# Side-chain changes in a minibinder directed at a bacterial helicase

The target was an ATP-dependent helicase from Pseudomonadota, possibly a single domain of the full protein.

Target sequence: MSRCQARPRGRREPHTVSLFDGPVPVIGLFRNEAEEAAAVGAWIAERLREGCAPDEVGILVRPQGEVARPRAAVKAAGAKGTEFDEKVEVVPGAVSISQMHLAKGLEFRAVAVMACDDEVLPLQERVESVTDEADLEEVYETERHLLYVACTRARDNLWVSGAGAGSEFLRDVTG

The starting design was a minibinder of 79 residues: MEEKLRRAFREWGLEIQDSISLDEGVEWKLKLRGKDKTESAVKALAEIYKRRLKRYFGIDFNISYEKDENGNWYYIVRR

This is the structural model for those sequences.
């Protein structure tokens, strides 16, 4: 399940590559948070069976308020988890749980990006707080960038999921 | 569907002011948070909420907007 199973790069121009030059994501939309957590847990367990160490797995969410969802997924996997604070310390033997903005500069063999719901990504409190159209465009641009950064932390395996209809940004992940 | 719509509006920070049950569906009047939005921001937000409603419910809702004498913005949402 190496990078050689990823979608082939286009060669329309010399050295042109796709926006996501990493693994092809598994994308899932679930009826509710519990079903998402169970599916992510199973996905994590599979990565561990394939030889990933727990500390080579990261689970990312947009806001702190959604951290319960990764916790449930790690529990469903039968694994131990550790949640980043601003120190951003990977703990041997534990799956890392973090907000997207803390993941810059990190790299994992496998990443799950969870809770990609419409109200969560882009963050609704930012969307509703704008005063003019330029601010709204900036919110959308910066929130998309956070998702891009989160997805590019994965070397080998990438999972992206949400509950309900999902974030409109999920179209960007496919490619 | 009505209860799911009410939940969605509240989660989007839209305060339900009124709802009118008609034979062709429910019409909603929703108050936006904040008074300082430009009309272009209100219009752009309406397009975002129309896309969400389409994804959530499969329905092309119509959203118009109006401003009251105190500077509050409202959406009128109908099928």
């Amino acid at each position: 399940m190496s990078r050689c199973q990823a979608r082939p790069r286009g060669r329309r121009e010399p050295h042109t590559v796709s926006l996501f030059d990493g693994p092809v994501p598994v994308i899932g939309l679930f009826r509710n948070e519990a079903e998402e957590a169970a599916a992510v847990g199973a996905w994590i367990a599979e990565r561990l069976r394939e030889g990933c160490a727990p500390d080579e797995v990261g689970i990312l969410v947009r806001p702190q308020g959604e951290v319960a969802r990764p916790r449930a997924a790690v529990k469903a996997a039968g694994a131990k988890g550790t949640e980043f604070d601003e120190k951003v310390e990977v703990v041997p033997g534990a799956v890392s749980i973090s907000q997207m903005h803390l993941a810059k500069g990190l790299e994992f063999r496998a990443v799950a990006v969870m809770a990609c719901d419409d109200e969560v990504l882009p963050l609704q409190e930012r969307v509703e707080s704008v005063t003019d159209e330029a601010d709204l465009e900036e919110v959308y641009e910066t929130e998309r960038h956070l998702l891009y950064v989160a997805c590019t932390r994965a070397r080998d395996n990438l999972w992206v999921s949400g509950a309900g209809a999902g974030s409109e940004f999920l179209r960007d992940v496919t490619g | 569907m009505e209860e799911k719509l009410r939940r969605a509006f509240r989660e989007w920070g839209l305060e339900i002011q009124d709802s009118i049950s008609l034979d062709e569906g429910v019409e909603w009047k929703l108050k936006l948070r904040g008074k300082d939005k430009t009309e272009s921001a209100v219009k752009a937000l309406a397009e975002i909420y129309k896309r969400r409603l389409k994804r959530y419910f499969g329905i092309d809702f119509n959203i118009s907007y109006e401003k009251d004498e105190n500077g509050n913005w409202y959406y009128i949402v109908r099928r």

The site on the target was acidic, with D118, E119 and D132 in loops and E128, E133 and E168 in helices. It also offered the nonpolar V127, V130 and L136, the polar Q124, the aromatic Y140 and stretches of loop backbone.

All structures and outcomes described here were computed, and none was tested experimentally. Each variant was made from, and compared with, the best design up to that point, called the parent sequence.

## I48V/N70D

In the binder's second helix, I48 rested against target L136 and Y140, while the loop residue N70 had no lasting contact with the target. When the binder was modified through I48V/N70D, its predicted affinity rose, and this variant became the parent sequence. V48 kept only the Y140 contact, and D70 stayed clear of the target. These contacts did not explain the gain, which could have come from either change.

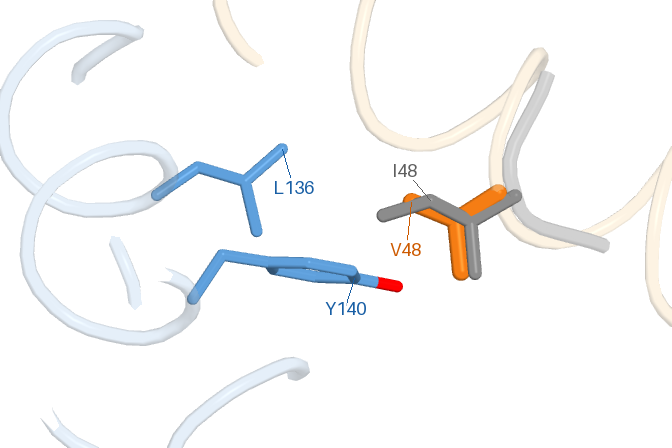
I48V beside target L136 and Y140, with the old side chain in gray, the new one in orange and target residues in blue. Only one of the repeated predictions is pictured each time, with dashes for its possible hydrogen bonds; only those that persist from model to model count as bonds in the text.

## R52M

Binder R52, in the second helix, lay against target D118 and hydrogen-bonded to Q124. Our model estimated that R52M greatly diminished binding. Methionine touched target D118, E119 and Q124 but made no hydrogen bond, and binder W12 and Y49 also lost their bonds to Q124. Arginine probably supported this polar network while complementing the nearby negative charge.

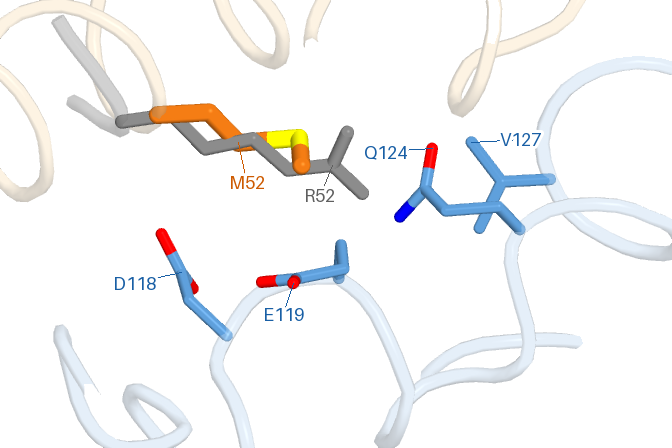
R52M with target D118, E119, Q124 and V127.

## R33H

Binder R33 reached from a loop to form a salt bridge with target E128. R33H was about neutral for predicted binding and was not retained. The shorter histidine only grazed E128, which suggested that this bridge contributed little.

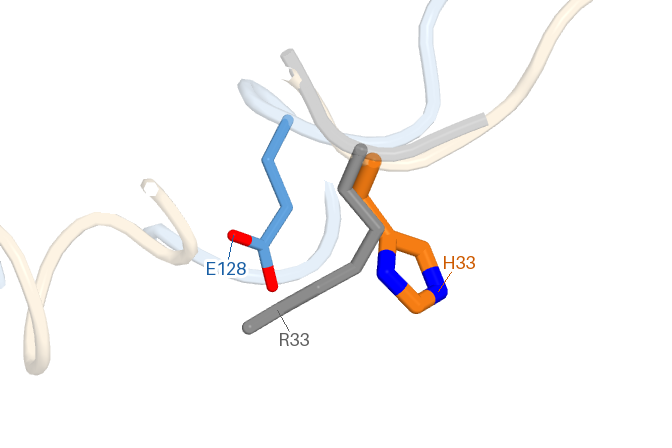
R33H with target E128.

## W12H/Y56V

W12, in the binder's first helix, made a backbone hydrogen bond with target Q124, and Y56, in the second, leaned on target A165. With W12H/Y56V, the computed affinity fell sharply. H12 contacted target E119 and still bonded to Q124, whereas V56 scarcely reached D118 or A165. Both side chains had become smaller and may have covered the site less well, but their effects could not be separated.

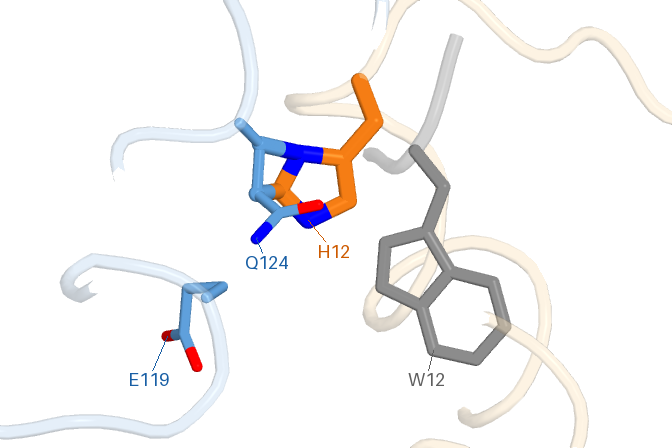
W12H with target E119 and Q124.

## K37F

The binder's loop residue K37 hydrogen-bonded to the backbone of target E128 and V130. Our model estimated that K37F weakened binding severely. Phenylalanine made only glancing contact with target E128, V130 and T131. A lysine amino group can donate hydrogen bonds to backbone carbonyls and a phenyl ring cannot, so the loop had probably lost an anchor.

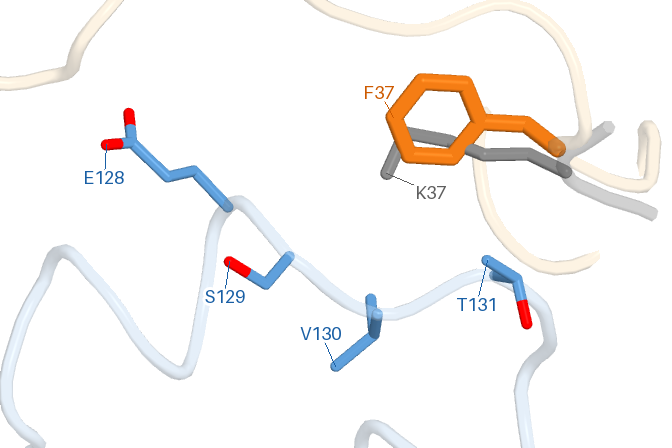
K37F with target E128, S129, V130 and T131.

## R51S

Binder R51, in the second helix, formed a salt bridge with target E168. R51S was strongly unfavorable for predicted binding. Serine, short and uncharged, made no persistent contact with the target. Unlike the bridge from binder R33, this pairing appeared to matter.

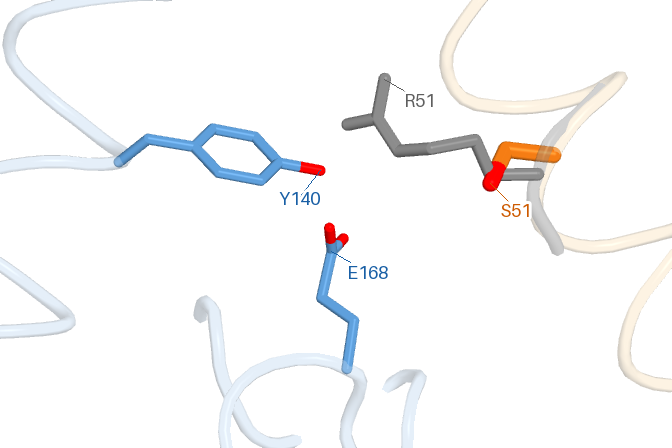
R51S with target Y140 and E168.

## L45I/R51H

Binder L45, in the second helix, nestled against target V127, V130 and L136, while binder R51 paired with E168. Modification through L45I/R51H lowered the predicted affinity. I45 retained only V130, and H51 just brushed target E168 and R171. Isoleucine branches closer to the backbone than leucine and may have fitted the nonpolar patch poorly, although the missing salt bridge could also have accounted for the decline.

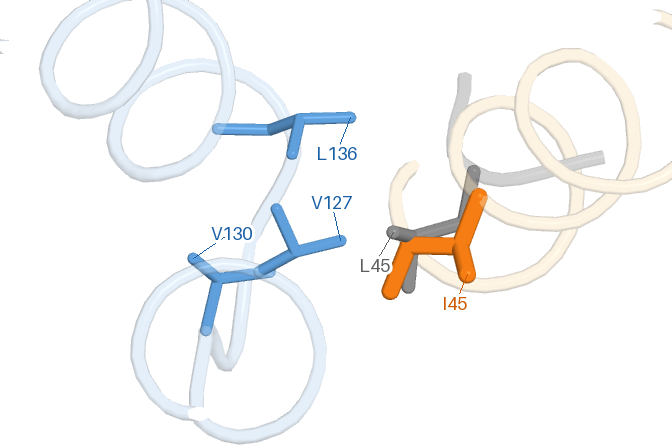
L45I with target V127, V130 and L136.

## Y56R

Binder Y56 sat against target A165, near the acidic loop residues D118 and E119. Our model estimated that Y56R boosted binding, and the variant became the parent sequence. R56 formed salt bridges with both acids. Binder R55 gave up its own bridge to D118 and bonded to the backbone of target A165 and G166, while binder W12 settled against Q124. A long, positive side chain probably suited this acidic corner better than tyrosine had.

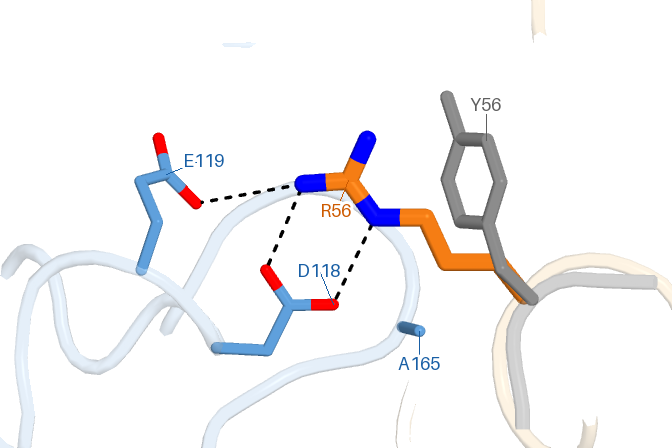
Y56R with target D118, E119 and A165.

## E11S/A41V

E11, in the binder's first helix, placed a negative charge near target E119, and A41, in the second, touched target D132. E11S/A41V was essentially neutral for predicted binding, so the parent sequence was kept. S11 and binder W12 hydrogen-bonded to E119, and V41 spread across target V130, T131, D132, E133 and L136. Removing a like charge and adding contacts brought no evident net benefit, though opposing effects of the two changes could not be excluded.

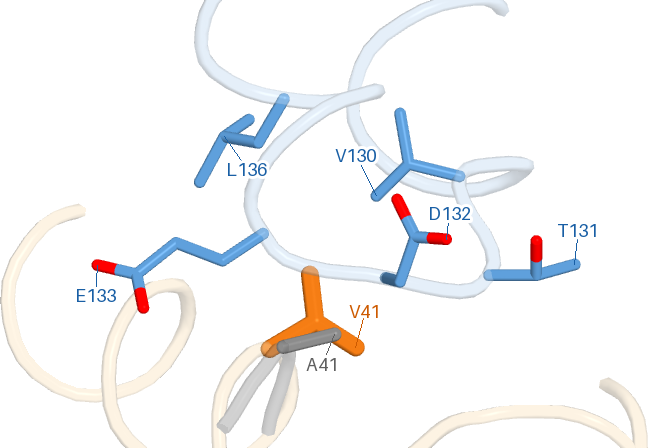
A41V with target V130, T131, D132, E133 and L136.

## Y49R

Binder Y49, in the second helix, hydrogen-bonded to target Q124. Once the binder carried Y49R, its modelled affinity dropped steeply. R49 formed a salt bridge with target E128 instead, while binder R33 lost its bridge to that residue and binder W12 lost its hold on Q124. Even on this acidic surface, a new charge pair seemed a poor exchange for the network around Q124.

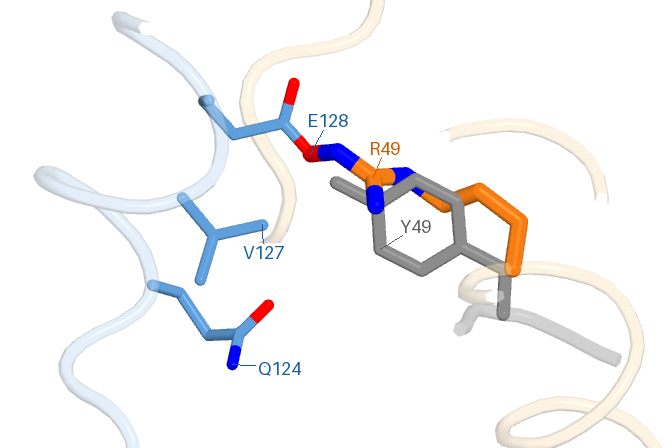
Y49R with target Q124, V127 and E128.

## V48A

Binder V48 was in contact with the ring of target Y140. Our model estimated that V48A diminished binding. Alanine hardly reached Y140, and a hydrogen bond that binder R51 made to this tyrosine in the parent sequence also disappeared. The position apparently needed more nonpolar bulk than a methyl group supplied.

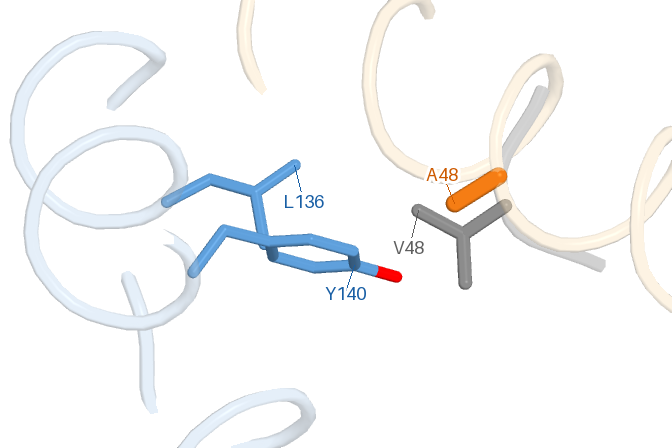
V48A with target L136 and Y140.

## S40P

S40, early in the binder's second helix, lay only just within reach of target E133. S40P was predicted to be roughly neutral for binding and was not carried forward. Proline rested on E133, while binder A44 lost its contact there, so one contact may simply have replaced another. Proline is also often tolerated near the start of a helix.

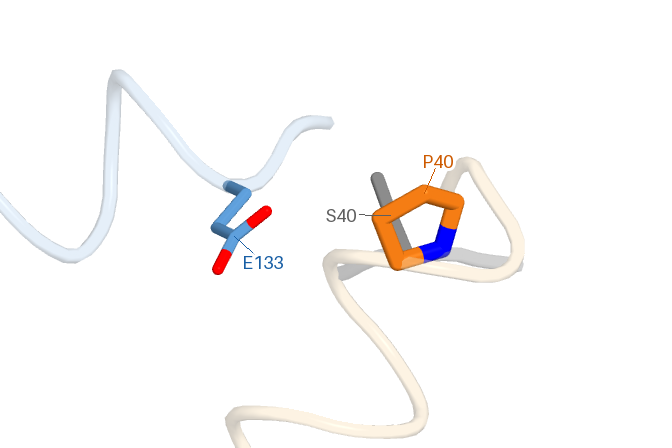
S40P with target E133.

## Y49H/R52Y

Binder Y49 and R52 both hydrogen-bonded to target Q124, and R52 also touched D118 and bonded to its backbone. Through Y49H/R52Y, the predicted affinity fell markedly. H49 bonded to target E128 instead, Y52 lay against D118 and E119 without hydrogen bonding, and binder W12 lost its backbone bond to Q124. The individual contributions were unresolved, but the result resembled those of R52M and Y49R and again pointed to the Q124 network.

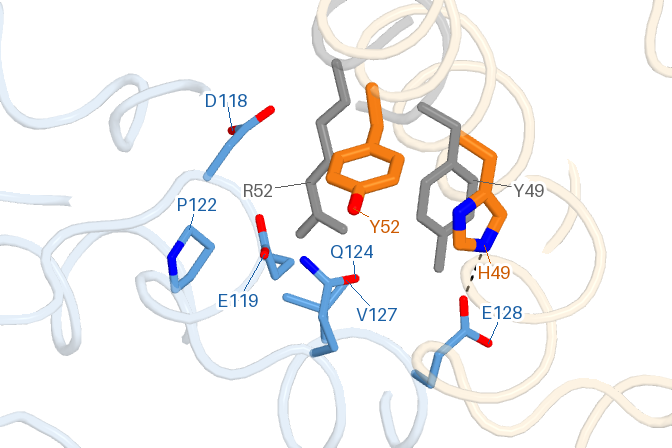
R52Y and Y49H with target D118, E119, P122, Q124, V127 and E128.

## L45M/V48W

Binder L45 and V48 together covered target V127, V130, L136 and Y140. Our model estimated that L45M/V48W reduced binding by a wide margin. M45 touched only V130, W48 met V127 rather than Y140, and binder R51 lost its bond to Y140. Tryptophan may have been too large for the space, or methionine a poor match for leucine's shape; the variant did not distinguish these explanations.

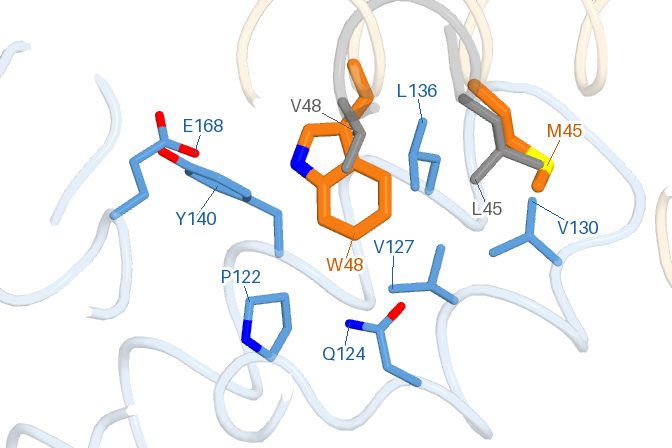
V48W and L45M with target P122, Q124, V127, V130, L136, Y140 and E168.

## E11R/R55Q

Binder E11 still faced the like charge of target E119. Binder R55, in the second helix, touched target E168 and bonded to the backbone of A165, G166 and S167. E11R/R55Q was favorable for predicted binding and was retained. R11 formed a salt bridge with E119, and Q55 lay against A165 while keeping the bond to G166. Binder W12 gained a hydrogen bond to E119, and binder G13 a backbone bond to target E128. Turning repulsion into attraction plausibly helped, but neither change was tried alone.

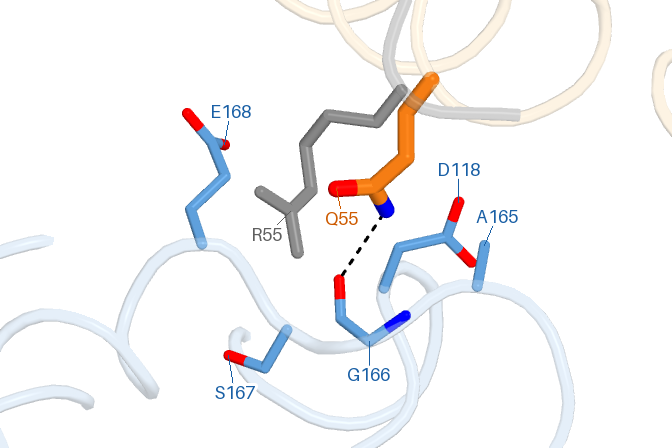
R55Q with target D118, A165, G166, S167 and E168.

## The final design and the preferences of the site

The best design overall carried E11R/I48V/R55Q/Y56R/N70D. It was predicted to bind far better than the starting design, and its interface was modelled with confidence.

Final sequence: MEEKLRRAFRRWGLEIQDSISLDEGVEWKLKLRGKDKTESAVKALAEVYKRRLKQRFGIDFNISYEKDEDGNWYYIVRR

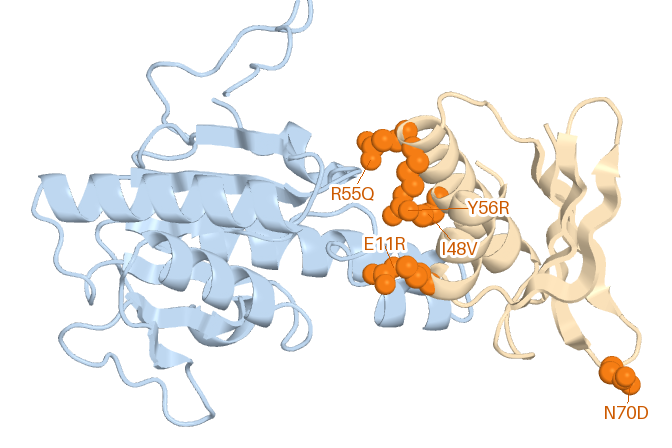
The whole final complex, with the target in pale blue, the binder in pale orange and side chains that differ from the start as orange spheres.

The predictions favored long, positive side chains at particular binder positions: R56 against target D118 and E119, R51 against E168, and K37 against the backbone of E128 and V130. R11 opposite E119, and Q55 as a neutral donor to the G166 backbone, were supported only as a pair. Around target Q124, the predictions favored keeping binder Y49 and R52 as hydrogen-bonding partners and, less certainly, W12.

For the nonpolar patch, they favored moderately sized aliphatic residues on the binder: valine at 48 against target Y140 and, on the evidence of paired changes, leucine at 45 against V127, V130 and L136. Binder positions 33 and 40 appeared more tolerant.

The predictions argued against shrinking binder positions 48 or 51, removing the donor at 37, enlarging 48 to tryptophan alongside methionine at 45, and exchanging bonds to target Q124 for bonds to E128. Positive charge was favored where it met an acid without disturbing the surrounding hydrogen bonds.